# Side-chain changes in a minibinder against PrtN

The site on the pyocin activator protein PrtN, from Gammaproteobacteria, poses a problem of mixed chemistry. Its helices display leucine, isoleucine and valine among glutamines and charged residues, so a binder must cover greasy surface without stranding polar groups away from water. All complexes described here are modelled, and their binding outcomes are predicted rather than measured.

Target sequence: MKHVKKENIDKENSITLTHQILLQQFNHRVLIPIDEIAEPYLNLSRRTALNRAKTHYLPFPCFKIGDSQKSPVVVHLNNLVNYINQSVAEEKSNWQKFQIEN

Starting binder sequence: SAREFVLRIHKPEAKEMKRRGKTITLKQIIYDNFIVGIMERVEAVPGLSVTDEDKEELVAALRSLLLDDDPEPLKRLHRKLARKLQ

Computed backbone of the complex, before any changes:
Amino acid sequence: MKHVKKENIDKENSITLTHQILLQQFNHRVLIPIDEIAEPYLNLSRRTALNRAKTHYLPFPCFKIGDSQKSPVVVHLNNLVNYINQSVAEEKSNWQKFQIEN
Amino acid sequence: SAREFVLRIHKPEAKEMKRRGKTITLKQIIYDNFIVGIMERVEAVPGLSVTDEDKEELVAALRSLLLDDDPEPLKRLHRKLARKLQ
Repeated sequence: MKHVKKENIDKENSITLTHQILLQQFNHRVLIPIDEIAEPYLNLSRRTALNRAKTHYLPFPCFKIGDSQKSPVVVHLNNLVNYINQSVAEEKSNWQKFQIEN
Repeated sequence: SAREFVLRIHKPEAKEMKRRGKTITLKQIIYDNFIVGIMERVEAVPGLSVTDEDKEELVAALRSLLLDDDPEPLKRLHRKLARKLQ
């Protein structure tokens, strides 16, 4: 009867499906090396993605962990989720255009 | 919930992809978002009893449509569910 309990469950699961999928994919890590996402999410080679990260040409902030030249370049999971959800919204709009209202 | 059901299907798939050295793709994430929305609408149909087996069939049918451009599994499922409503 109480809408609040159902809405609280939804609010407790307020993170998006994309966020939950990525948490599972990356074993709950929050800093993801660019190497792991270059091809599946950017359609770029690892080398190209790293070069673009260094020149700030990727669609999300990237940074190195630590001071070593061999330290990985990473993205925060939240920023990757936001980027992917922009793609979801764009494709949802395109998909709705193919629905003809009778 | 439809989100929880899709995540349960996703977990063994992600494990299998990781074992093969692969990562789930952008396109699959996009389509799973669509599938959750569609499943929620199906679950909301008054008088329709949707079993877990029906939900598995729905996910498979929607993936066949979205990834393979094959609408026939979804058409068959739609007829099956329509018969349950009478």

The 86-residue binder meets the target mainly through its first two helices and the loop between them. Each variant is made from the incumbent, the best design so far, and compared with it.

## Ala14Met/Gly37Asp

Binder Ala14, in helix 1, only grazes target Gln25, and Gly37, in binder helix 2, has no lasting contact. With both changed, predicted binding is stronger, and the pair is carried forward.

The methionine lies against target Ile21 and Gln24, while the aspartate forms a salt bridge with target Lys92. Added burial and charge pairing could each help, but their shares cannot be separated.

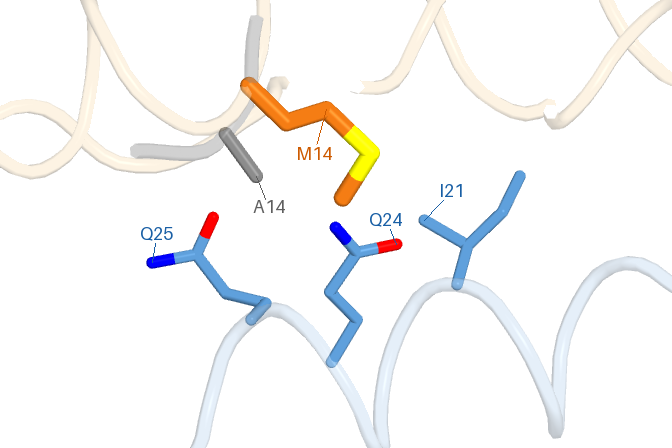
Ala14Met, with the old side chain in gray, the new one in orange, and target Ile21, Gln24 and Gln25 in blue. Here and below, any dashes link polar atoms that lie close in one sampled model; a bond that most other predictions lack is treated as absent in the text.

## Leu65Glu

Leu65, in binder helix 3, makes no consistent contact with the target. Glutamate leaves predicted binding about the same, and the incumbent stays. The new side chain forms a salt bridge with target Lys97, which may barely repay the cost of displacing water from the charges.

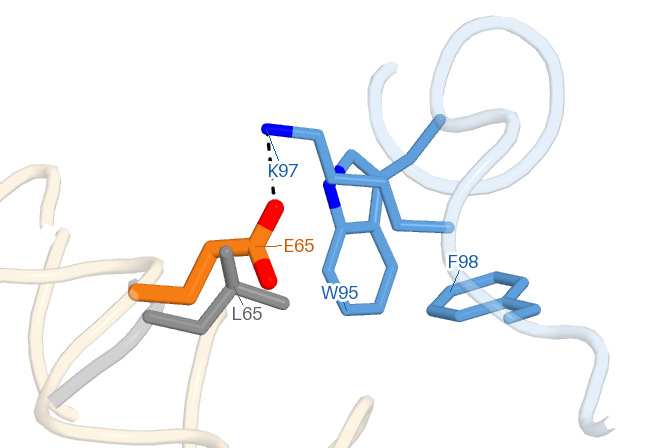
Leu65Glu with target Trp95, Lys97 and Phe98.

## Ile24Thr/Phe34Glu

In the binder loop, Ile24 rests on target Ile21 and Gln25 and makes backbone hydrogen bonds to target Gln25 and Tyr41. Binder Phe34, in helix 2, covers target Glu91, Lys92 and Trp95. Predicted binding is much weaker for this pair, which is dropped.

Threonine keeps the backbone bonds and adds a bond to target Gln25, but loses the packing. Glutamate contacts only target Trp95. Lost nonpolar coverage at either position, or both, is the likely cost.

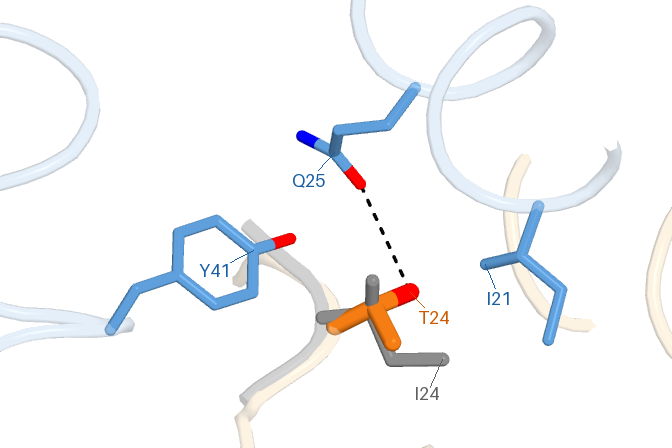
Ile24Thr with target Ile21, Gln25 and Tyr41.

## Ile24Leu

Binder Ile24, the loop residue against target Ile21 and Gln25, becomes its isomer. The result is weaker predicted binding, so isoleucine stays. Leucine preserves the backbone hydrogen bonds but not the packing, suggesting that shape matters here as well as hydrophobicity.

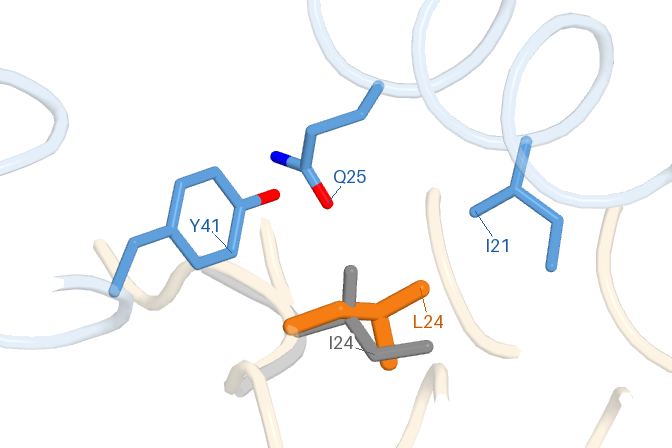
Ile24Leu with target Ile21, Gln25 and Tyr41.

## Asn33Val

Asn33, in binder helix 2, touches target Leu17 and Val88 and hydrogen-bonds to target Thr18. Valine makes predicted binding much weaker and is not kept.

It retains both nonpolar neighbours and reaches target Ser14, but cannot bond to the threonine. Binder Arg3 also loses its bond to the backbone of target Ile15. A hydroxyl left without a partner inside the interface plausibly explains much of the loss.

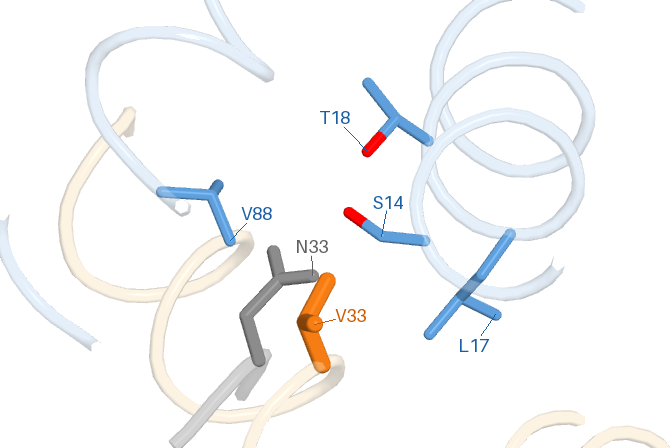
Asn33Val with target Ser14, Leu17, Thr18 and Val88.

## His10Leu

His10, in binder helix 1, touches target Ile21 in the starting model but has no stable contact in the incumbent. With leucine, predicted binding is much stronger, and this variant becomes the incumbent.

Leucine settles on target Ile21, and binder Lys11 gains contacts with target Gln24, while the binder loop gives up some of its own. A nonpolar side chain may seat helix 1 better, though the contacts alone do not explain so large a gain.

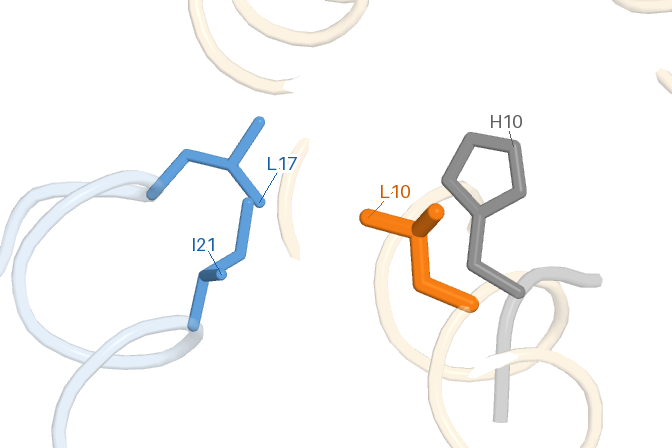
His10Leu with target Leu17 and Ile21.

## Ile24Phe/Ile29Tyr

Binder Ile24 now touches target Ile21 and makes a backbone bond to target Tyr41. Ile29, in binder helix 2, nestles among target Thr18, Ile21, Tyr41 and Ile84. Predicted binding becomes much weaker, and the incumbent stands.

The model cannot place this variant reliably, so its contacts are unknown. The rings may be too large for the space, but neither can be singled out.

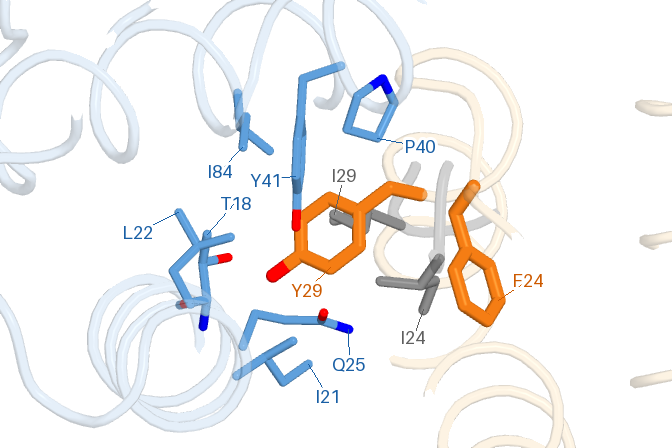
Ile24Phe/Ile29Tyr with target residues including Thr18, Ile21, Gln25, Tyr41 and Ile84.

## Phe5Arg/Met14Phe

Both positions lie in binder helix 1, where Phe5 has no regular target partner and Met14 spans target Ile21, Gln24 and Gln25. Together the changes give weaker predicted binding and are set aside.

Arginine finds no partner either, and the new ring touches the same residues as methionine. However, binder Lys11 loses its hold on target Gln24, and binder Lys18 its bond to the backbone of target Gln25. The rigid ring may displace these neighbours, or the arginine may disturb the binder's own packing.

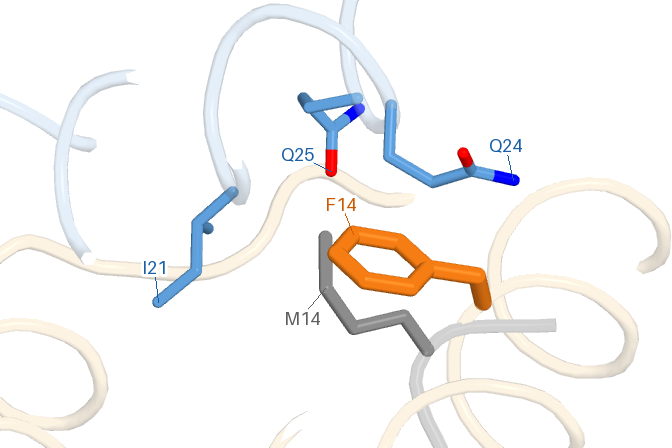
Met14Phe with target Ile21, Gln24 and Gln25.

## His78Thr

His78, in binder helix 4, has no persistent target contact in the incumbent. Predicted binding is essentially unchanged with threonine, so histidine remains. Threonine touches target Glu101, and binder Thr23 regains target Tyr41, but these contacts appear to add little.

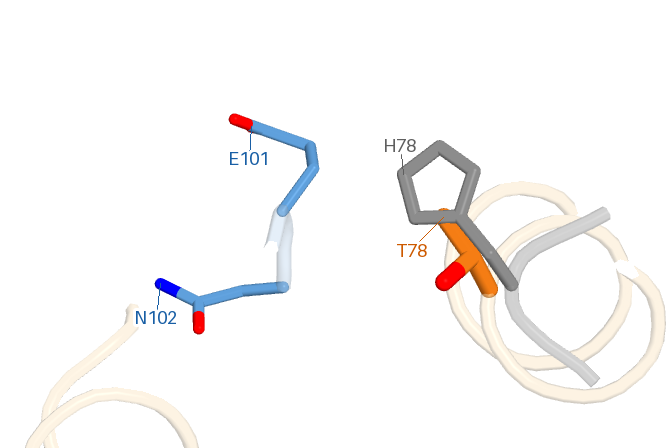
His78Thr with target Glu101 and Asn102.

## Leu26Phe

At the start of binder helix 2, Leu26 leans on target Ile84. Phenylalanine yields weaker predicted binding and is not adopted.

The ring reaches target Tyr41, Tyr83, Ile84 and Ser87, and the backbone bonds to target Pro40, while binder Ile30 loses target Ser87. The wider contact does not explain the decline, although the extra bulk may crowd the helix.

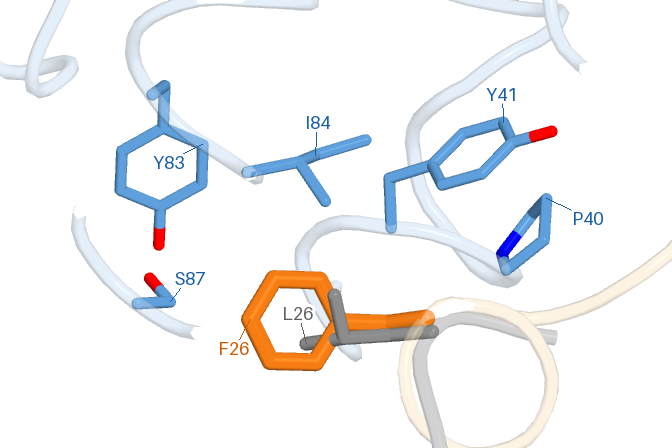
Leu26Phe with target Pro40, Tyr41, Tyr83, Ile84 and Ser87.

## Ile29His/Phe34Tyr

Along binder helix 2, Ile29 contacts target Thr18, Ile21, Tyr41 and Ile84, and binder Phe34 contacts target Glu91, Lys92 and Trp95. This variant shows much weaker predicted binding, and neither change is kept.

Histidine trades target Thr18 for Leu22 and hydrogen-bonds to target Tyr41, while the new tyrosine touches only target Trp95. Burying a polar imidazole in a largely nonpolar pocket could be costly, though this variant alone cannot assign the loss.

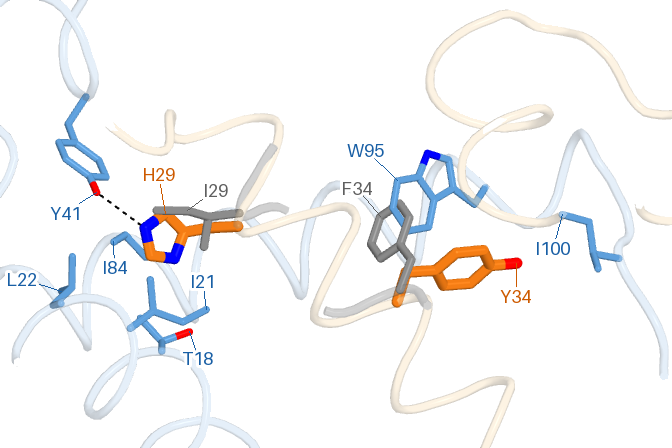
Ile29His/Phe34Tyr with target residues including Ile21, Leu22, Tyr41, Ile84 and Trp95.

## Asp32Val

Asp32, in binder helix 2, just brushes target Leu17. Predicted binding is stronger with valine, which joins the incumbent.

Valine meets target Ile21, binder Val36 gains target Leu17, and the loop regains packing against target Gln25 and Tyr41, although a few other contacts lapse. Removing a charge from beside a hydrophobic patch is a likely benefit.

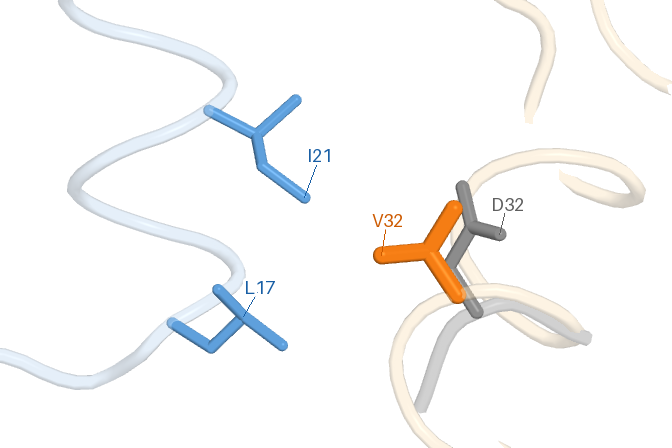
Asp32Val with target Leu17 and Ile21.

## Arg3Gln

Early in binder helix 1, Arg3 lies on target Leu17 and hydrogen-bonds to target Gln20 and the backbone of target Ile15. Predicted binding holds about level with glutamine, and arginine stays. Of those contacts, glutamine loses only the bond to target Gln20, which therefore seems dispensable.

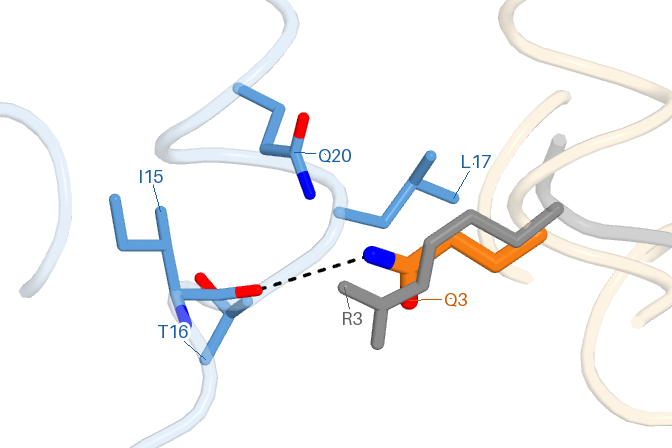
Arg3Gln with target Ile15, Thr16, Leu17 and Gln20.

## Thr23Asn

Thr23, in the binder loop, sits against target Gln25, Pro40 and Tyr41. The change makes little difference to predicted binding and is not carried forward. Asparagine touches only target Gln25 but hydrogen-bonds to it, perhaps offsetting the lost packing.

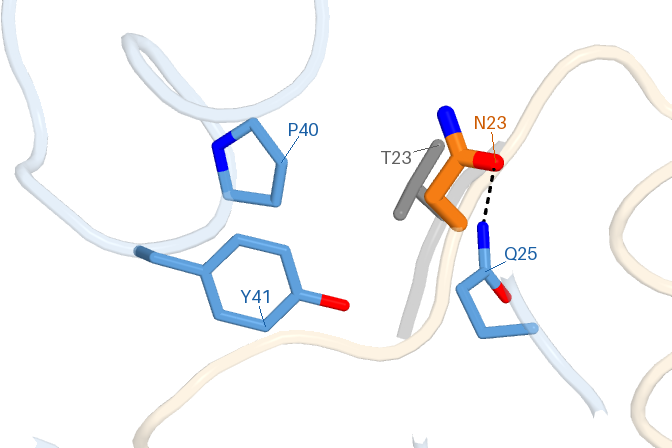
Thr23Asn with target Gln25, Pro40 and Tyr41.

## Arg3Ser

Binder Arg3, which reaches target Ile15, Leu17 and Gln20, is shortened to serine. Predicted binding is about the same, leaving the incumbent in place. Serine makes neither hydrogen bond and only skims target Leu17, so arginine's contacts probably contribute little net energy.

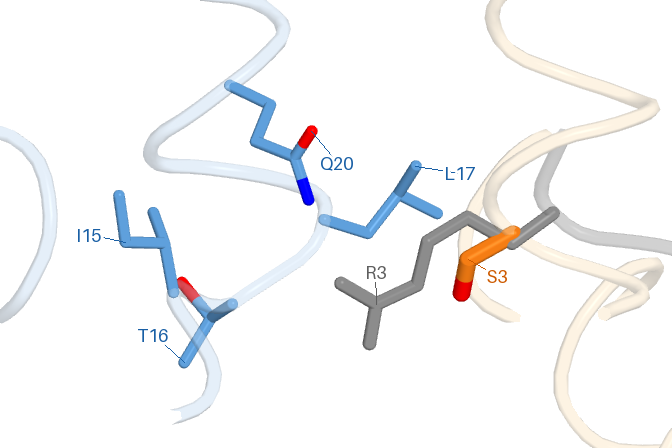
Arg3Ser with target Ile15, Thr16, Leu17 and Gln20.

## Leu10Asn/Thr25Leu

Binder Leu10 rests on target Ile21, and Thr25, in the binder loop, on target Pro40. Changing both has no clear effect on predicted binding, and the incumbent remains.

Asparagine leaves target Ile21 and scarcely reaches target Gln24, while the new leucine keeps the proline contact. Binder Lys11 and Ile24 regain backbone bonds to target Gln24 and Gln25, respectively. These bonds or the new leucine may compensate, or binder Leu10 may matter less now that binder Val32 also covers target Ile21.

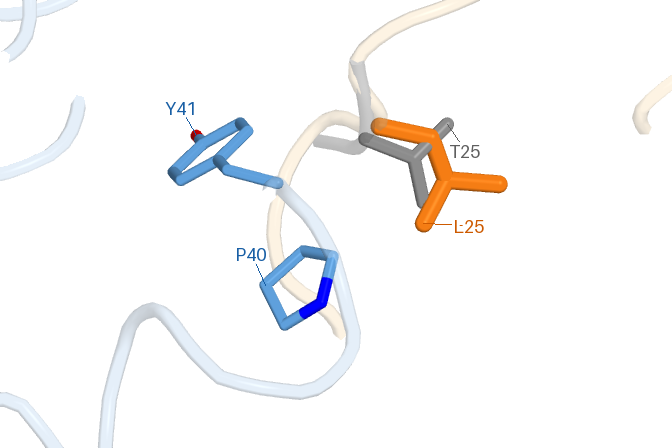
Thr25Leu with target Pro40 and Tyr41.

## Leu26Ser

In this incumbent, binder Leu26 touches target Tyr41 and Ile84 and shares a backbone-to-backbone hydrogen bond with target Pro40. Serine gives similar predicted binding, and leucine is retained.

All these contacts persist, and binder Ile29 gains target Leu22. A backbone bond needs no large side chain, which may be why this position tolerates shrinking better than enlargement.

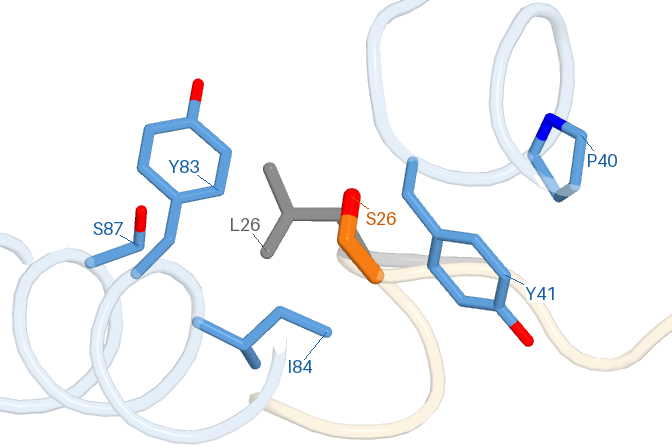
Leu26Ser with target Pro40, Tyr41, Tyr83, Ile84 and Ser87.

## Phe34Tyr

Binder Phe34, lying across target Glu91, Lys92 and Trp95, gains a hydroxyl. Predicted binding hardly moves, so phenylalanine stays.

Tyrosine keeps the ring's contacts and hydrogen-bonds to the target backbone at Val88, Glu91 and Lys92, possibly just replacing bonds to water. This points to Ile29His as the main liability in Ile29His/Phe34Tyr, although that variant lacks Asp32Val.

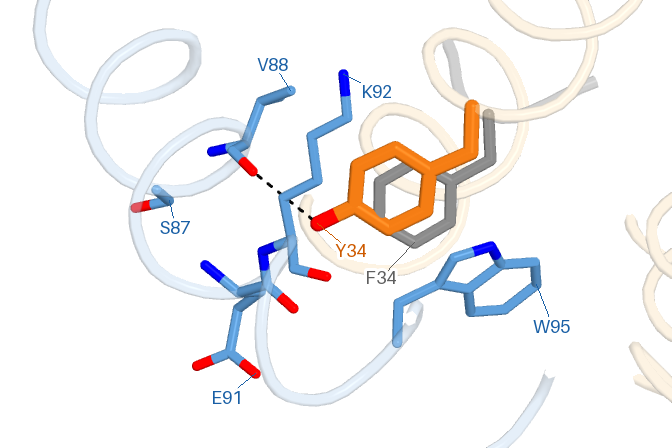
Phe34Tyr with target Ser87, Val88, Glu91, Lys92 and Trp95.

## His10Leu/Ala14Met/Asp32Val/Gly37Asp

The best design overall carries these four changes, and its predicted binding is much stronger than that of the start. Its interface is modelled with confidence.

Final binder sequence: SAREFVLRILKPEMKEMKRRGKTITLKQIIYVNFIVDIMERVEAVPGLSVTDEDKEELVAALRSLLLDDDPEPLKRLHRKLARKLQ

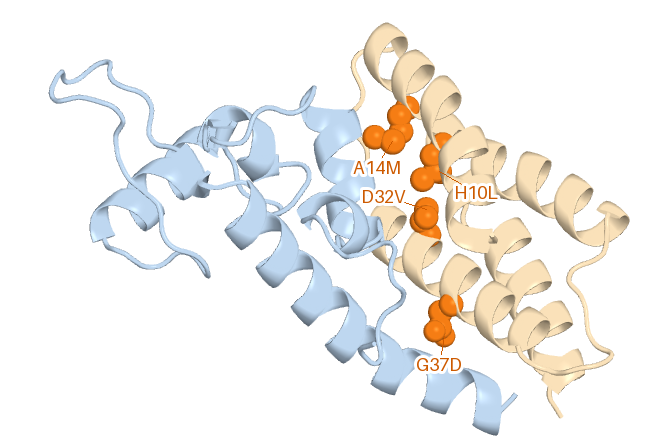
The whole final complex, with the target in pale blue, the binder in pale orange and side chains that differ from the start as orange spheres.

## What PrtN wants from a binder

The predictions favor aliphatic side chains around target Ile21. Binder Leu10 and Val32 each help as single changes, and Met14 helps in combination with Asp37, which pairs with target Lys92. Isoleucine is preferred at binder position 24, where even leucine falls short, and apparently at 29, which is changed only in pairs.

The models also favor a hydrogen-bonding partner for target Thr18, supplied by binder Asn33, and accept either phenylalanine or tyrosine at binder position 34 against target Trp95. Binder positions 3, 23, 65 and 78 tolerate the changes tried.

The predictions argue against valine at binder position 33 and a bulky ring at 26. Less certainly, because the evidence comes from paired changes, they disfavor rings at 14, 24 and 29, threonine at 24 and glutamate at 34. An extra hydrogen bond or salt bridge does not by itself ensure stronger predicted binding.